Engineer: The target is a DUF3291 domain-containing protein from Alphaproteobacteria: MTAMKQPEGHHLAQFNWATLRYDVKDPRVAEFTRNIARMNALAERIPGFIWRHLDDPKQLRRLAHTGTFKRTPRFTTTLSVWRDFEALETFAFKTIHKRFYDKRAEWFEPHEGAYHVLWWVPEGHRPTIPEAVERAEHLLSQGDTAAAFGWRYLSG

The starting minibinder has 65 residues: QLPFDPSELTDEQLEVALNLQEELLDAMKEEAKKQGKKPSDLGGSMEDMFKEFERIMAEYMKAQQ

Co-folded model of the target and the binder:
Amino acid sequence: MTAMKQPEGHHLAQFNWATLRYDVKDPRVAEFTRNIARMNALAERIPGFIWRHLDDPKQLRRLAHTGTFKRTPRFTTTLSVWRDFEALETFAFKTIHKRFYDKRAEWFEPHEGAYHVLWWVPEGHRPTIPEAVERAEHLLSQGDTAAAFGWRYLSG
Amino acid sequence: QLPFDPSELTDEQLEVALNLQEELLDAMKEEAKKQGKKPSDLGGSMEDMFKEFERIMAEYMKAQQ
Repeated sequence: MTAMKQPEGHHLAQFNWATLRYDVKDPRVAEFTRNIARMNALAERIPGFIWRHLDDPKQLRRLAHTGTFKRTPRFTTTLSVWRDFEALETFAFKTIHKRFYDKRAEWFEPHEGAYHVLWWVPEGHRPTIPEAVERAEHLLSQGDTAAAFGWRYLSG
Repeated sequence: QLPFDPSELTDEQLEVALNLQEELLDAMKEEAKKQGKKPSDLGGSMEDMFKEFERIMAEYMKAQQ
């Protein structure tokens, strides 16, 4: 039994963030930037994928001005909802997406890394970016809790 | 788990792997739909898909040597 069980009637929300080391047009990040849409399409094919947030440049720029997420235009995020941890884990580590996970240090600044937070949402709920930022800030300030946690919290 | 280190694929090999994985996932879901299966019932089909992906990629990578 893991340290925490998925609550009944809930899905798993996932939010991650990172800052590219180079401009989006730089050849050194070209593999990442040209495959973003392909990775999103792959995620949508996984049984247990529920929903993903479509980008809102205004909202992202606003977040780049504040707190933990005060970053350059190279700042990027992914916000999605999954049926359970198994579905998310399958996408992240059992598909070709694993190549992009494994190579992340080539493309993203080390102090930002590919950082992530997980939390439970009621079925049907679609989190907003501000909601996800609050969960990220909770995790960063308090560590793993039932309200916001990383991969290790679920695997024990 | 993948039968190769995905970080070591060439650009051409990566494109082949992506196309194949998408195709196999689409085929698995279409077959499950024909059988009236719900998404919650796809565990075995996902396992079969990954085994087929591994088999085809291993054959492809061997032919590349």

Where does it sit?

Analyst: Its first helix lies across target R38, M39, R45 and I96. Its opening loop reaches target R99 and K103, and its second helix meets target P47, T90, K94 and T95. Structures and outcomes here are computed, not measured, with each effect inferred from how a model rates the interface.

Engineer: Each step builds on the baseline, the best design so far. What does L2->M + K29->Y + P39->E do?

Analyst: Predicted affinity decreases. The binder adopts another pose, where position 29 trades its hydrogen bond to the target's R45 backbone for contacts with K98 and D102. Binder E39 pairs with target K98 but sits near the like-charged D102, and binder M2 has no stable partner.

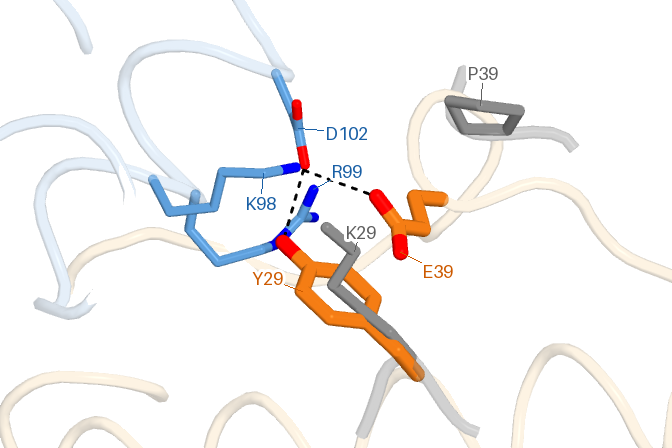
K29->Y and P39->E near target K98, R99 and D102, with the old binder overlaid on the new pose, old side chains gray, new ones orange and target residues blue. Each close-up shows one of several predicted models, with close polar atoms joined by dashes; only those that persist from model to model count as bonds in the text.

Engineer: And L14->F + L18->F + K29->Y?

Analyst: This is predicted to bind more tightly and becomes the baseline. In the first helix, F14 reaches target I96 and F100 as well as R99, while F18 keeps the leucine's contacts with target R38, M39 and I96. Y29 retains the backbone hydrogen bond to target R45 and adds packing there. The rings plausibly cover more nonpolar surface, though this step cannot divide the credit.

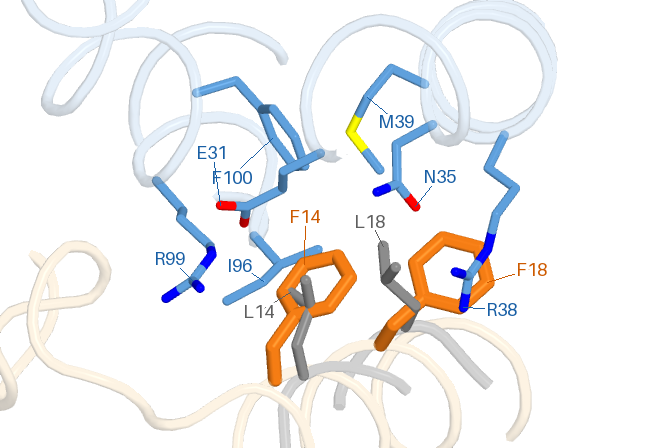
L14->F and L18->F among target N35, R38, M39, I96, R99 and F100.

Engineer: What about P39->E alone?

Analyst: Predicted affinity falls sharply. The second-helix proline has no lasting contact, whereas the glutamate forms a salt bridge with target K98, close to D102, again in a different pose. That arrangement may cost more than the charge pair returns.

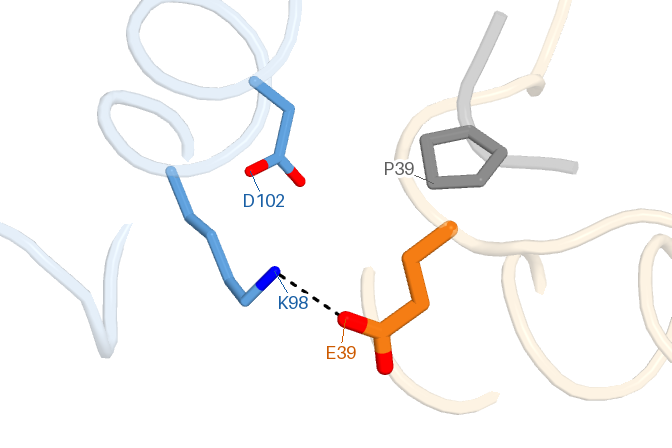
P39->E beside target K98 and D102, with the old binder overlaid on the new pose.

Engineer: How does L2->A + E15->P + L25->I fare?

Analyst: It is predicted to bind far more weakly. A2 loses contact with target K98, and P15 gives up the salt bridge to target R38, while I25 still touches target R45. Proline may also distort the first helix, since it cannot donate a backbone hydrogen bond.

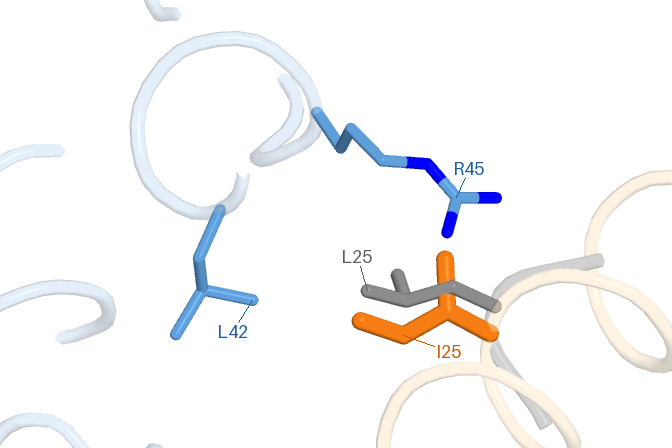
L25->I beside target L42 and R45.

Engineer: And Q1->K + F14->M + F18->I?

Analyst: There is a large decrease in predicted affinity. M14 keeps target R99 and F100 but loses I96, binder I18 has the same partners as before, and position 1 stays uninvolved. The smaller side chains probably fill this patch less fully than the rings.

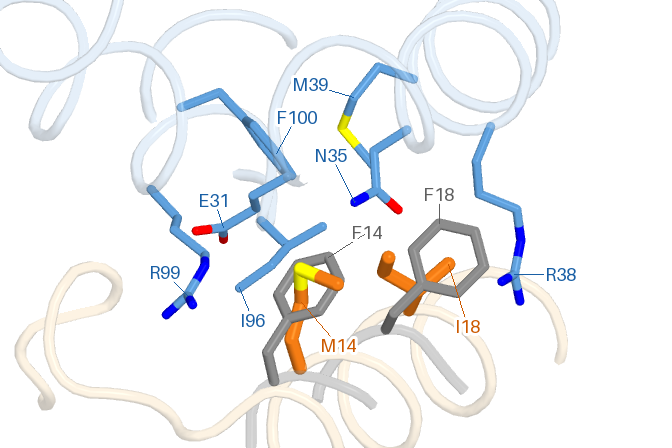
F14->M and F18->I facing target R38, M39, I96, R99 and F100.

Engineer: What follows from F14->L + Y29->L + F50->D?

Analyst: Predicted binding is much weaker. L14 no longer reaches target F100, and L29 lacks the hydrogen bond to target R45. In the second helix, F50 rests on target T90, K94 and T95, whereas D50 only grazes the first two. Any of these losses could contribute.

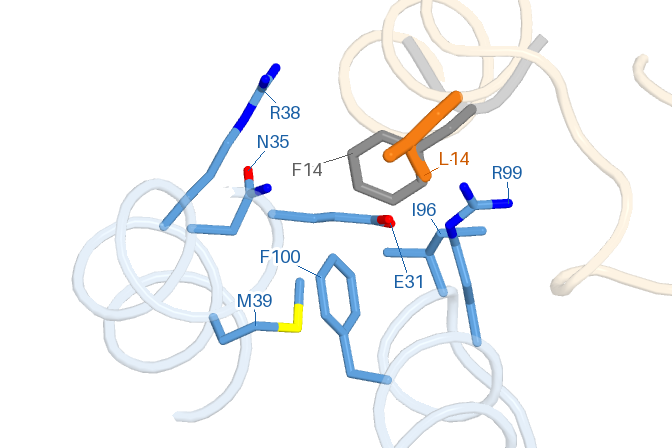
F14->L near target I96, R99 and F100.

Engineer: What about P6->A + Q21->K + F50->D?

Analyst: Predicted affinity drops steeply. No reliable pose emerges, so new contacts cannot explain it. In the baseline, P6 lies against target K98 and R99, and Q21 and F50 both meet target T95, so the step alters three interface positions at once.

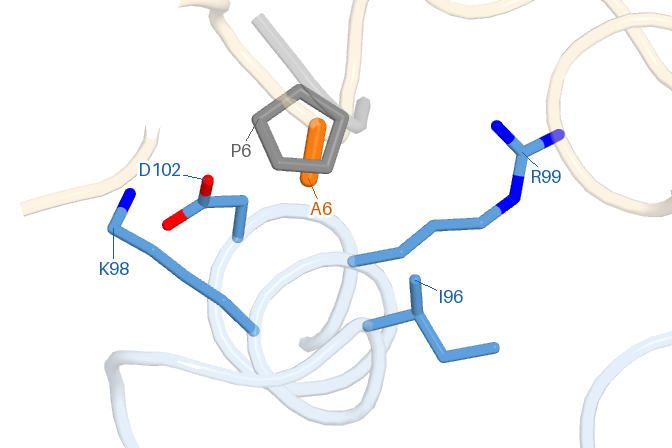
P6->A with target I96, K98, R99 and D102.

Engineer: And Q1->M + F14->W + L25->H?

Analyst: This too is predicted to bind far more weakly, and its placement is uncertain. Tryptophan might be too bulky for the space F14 occupies by target I96, R99 and F100, or histidine might suit target R45 less than leucine does. Both remain guesses.

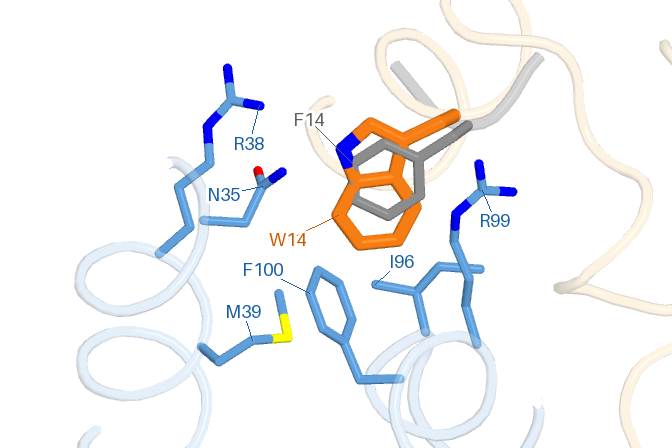
F14->W with target N35, R38, M39, I96, R99 and F100.

Engineer: What does Y29->S do by itself?

Analyst: It greatly decreases predicted affinity. Tyrosine lies against target R45 and hydrogen-bonds to its backbone, while serine hardly reaches it. Binder L42 also loses target P47. A hydroxyl alone seems insufficient without the length and surface of a larger side chain.

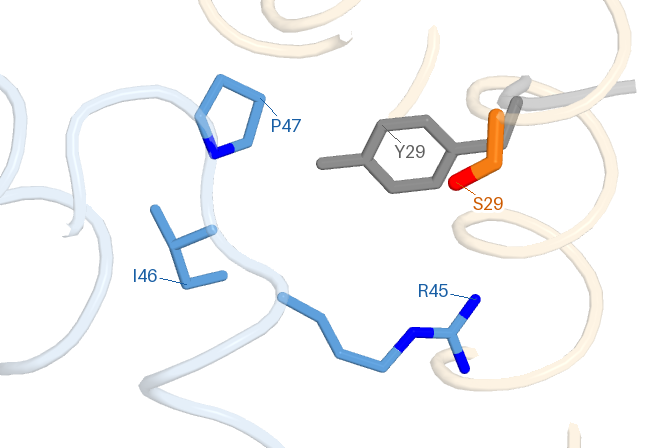
Y29->S beside target R45, I46 and P47.

Engineer: And F50->M?

Analyst: Predicted affinity is about unchanged, so the baseline keeps F50. Methionine holds target T95 but lets go of T90 and K94, while binder M46 picks up target T90, perhaps compensating.

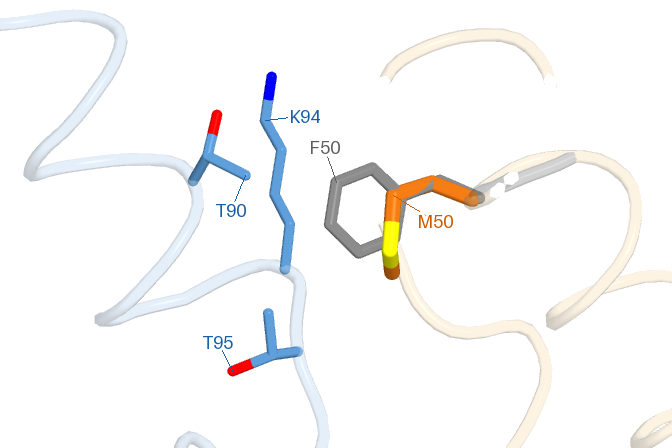
F50->M beside target T90, K94 and T95.

Engineer: How about S7->Q, in the opening loop?

Analyst: The design is predicted to bind much more weakly. Serine touches target K103; glutamine touches D102 as well, and the pose shifts. The longer side chain may push the loop out of position, so an added contact need not be a gain.

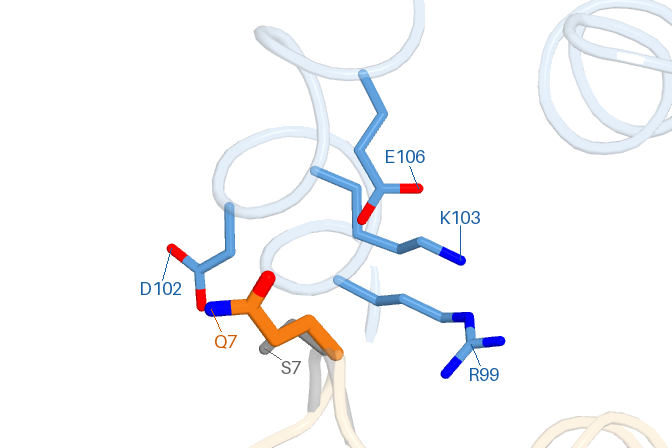
S7->Q near target R99, D102, K103 and E106.

Engineer: What happens with E22->M?

Analyst: Predicted affinity increases, and M22 joins the baseline. This first-helix position exchanges a salt bridge with target R45 for packing against target A41, L42 and R45. Methionine likely suits the nonpolar patch formed by alanine, leucine and the arginine's carbon chain, whereas an exposed salt bridge competes with water.

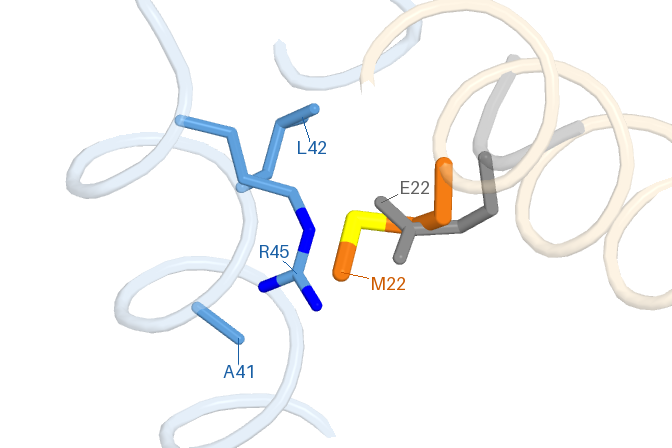
E22->M facing target A41, L42 and R45.

Engineer: And S7->Y + F14->K + Y29->W?

Analyst: Far weaker binding is predicted. Y7 loses target K103. K14 abandons the ring's packing, pairing with target E31 while approaching the positive K103. W29 keeps the hydrogen bond to target R45 and contact with P47. Lost packing at binder position 14 is a plausible cause, though it is not isolated.

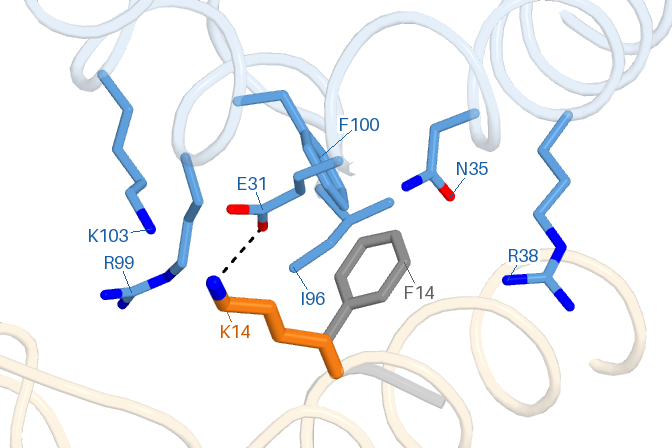
F14->K among target E31, N35, I96, R99, F100 and K103.

Engineer: What about F50->L?

Analyst: Predicted affinity stays roughly level, and F50 remains. Of the ring's target partners, leucine keeps only K94, and binder M46 again takes up target T90. Position 50 appears to tolerate different hydrophobic shapes.

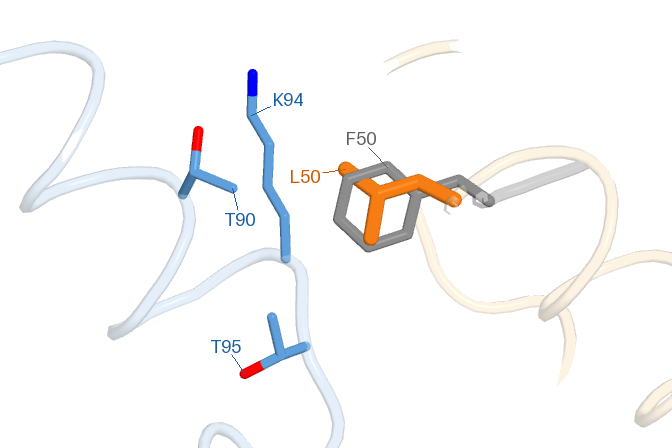
F50->L beside target T90, K94 and T95.

Engineer: How does L2->M + P39->E + M49->A fare?

Analyst: It is predicted to bind more tightly, and all three substitutions enter the baseline. E39 now rests against target P47 and hydrogen-bonds to the G48 backbone, where proline had no stable contact. M2 keeps target T95 but loses K98, and position 49 has no regular partner before or after. P39->E alone greatly lowers predicted affinity on an earlier baseline, so its effect seems to depend on context, and no single substitution can claim this gain.

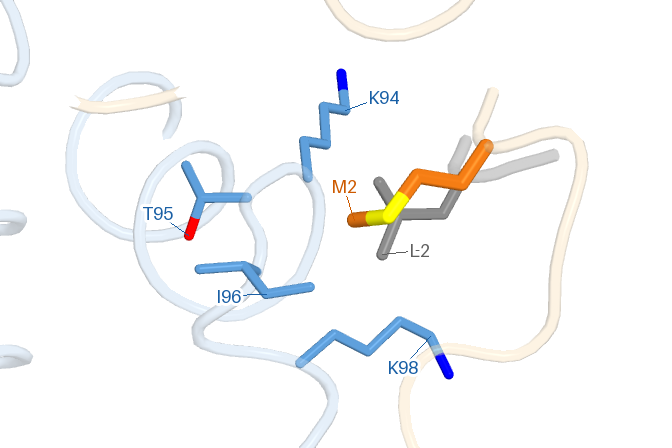
L2->M near target K94, T95, I96 and K98.

Engineer: And F14->D?

Analyst: Predicted affinity decreases sharply. Aspartate gains a salt bridge to target R99 but loses the ring's contacts with target N35, I96 and F100. As a lone substitution, it is the clearest sign that packing matters more than charge pairing here.

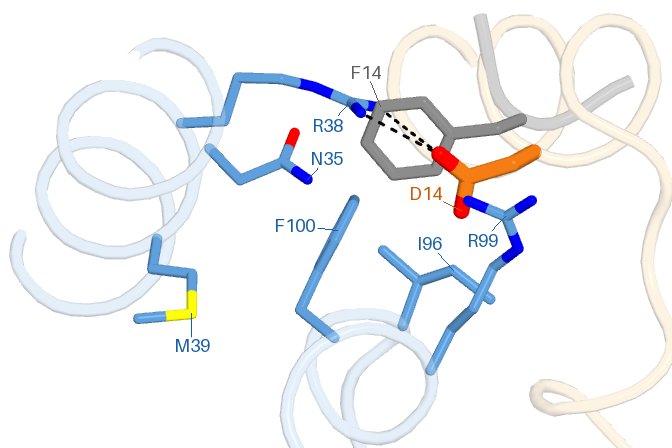
F14->D among target N35, I96, R99 and F100.

Engineer: What does F4->I + E8->R + E15->W do?

Analyst: The variant is predicted to bind far more weakly, with no dependable placement. In the baseline, F4 and E8 only brush target I96 and R99 respectively, while E15 pairs with target R38. Removing two acids and adding an arginine may be unfavorable against this basic surface.

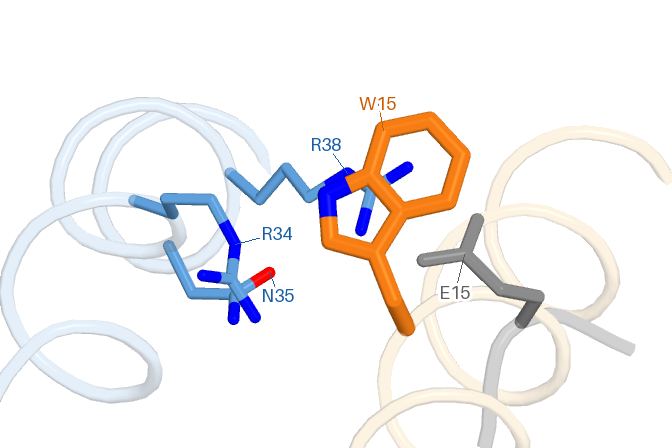
E15->W near target R34, N35 and R38, with the variant overlaid on the earlier pose.

Engineer: Which design comes out best overall?

Analyst: The one carrying L2->M + L14->F + L18->F + E22->M + K29->Y + P39->E + M49->A. Its interface is confidently modelled, and it is predicted to bind far more tightly than the start: QMPFDPSELTDEQFEVAFNLQMELLDAMYEEAKKQGKKESDLGGSMEDAFKEFERIMAEYMKAQQ

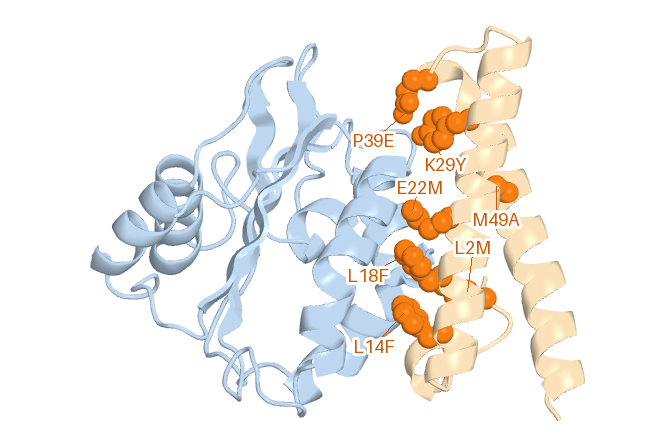
The final complex, with the target pale blue, the binder pale orange and side chains that differ from the start as orange spheres.

Engineer: So what does this target want from a binder?

Analyst: The predictions favor a hydrophobic face along the first helix: phenylalanine at 14 against target N35, I96, R99 and F100, methionine at 22 against target A41, L42 and R45, and tyrosine at 29 packing and hydrogen-bonding at target R45. Phenylalanine at 18 covers target R38, M39 and I96, though its effect is never isolated.

Around that face, the favored binder keeps a small serine at 7, E15 paired with target R38, and a hydrophobic residue at 50, where phenylalanine, methionine and leucine fare similarly. Glutamate at 39 fits when it meets target P47 and G48, but accompanies weaker predicted binding when it pairs with target K98. The predictions argue against charge at binder position 14, shrinking 29 to serine or lengthening 7 to glutamine, and more tentatively against proline at 15 or aspartate at 50. Although the site is rich in arginine and lysine, at binder positions 14 and 22 they favor nonpolar packing over a salt bridge.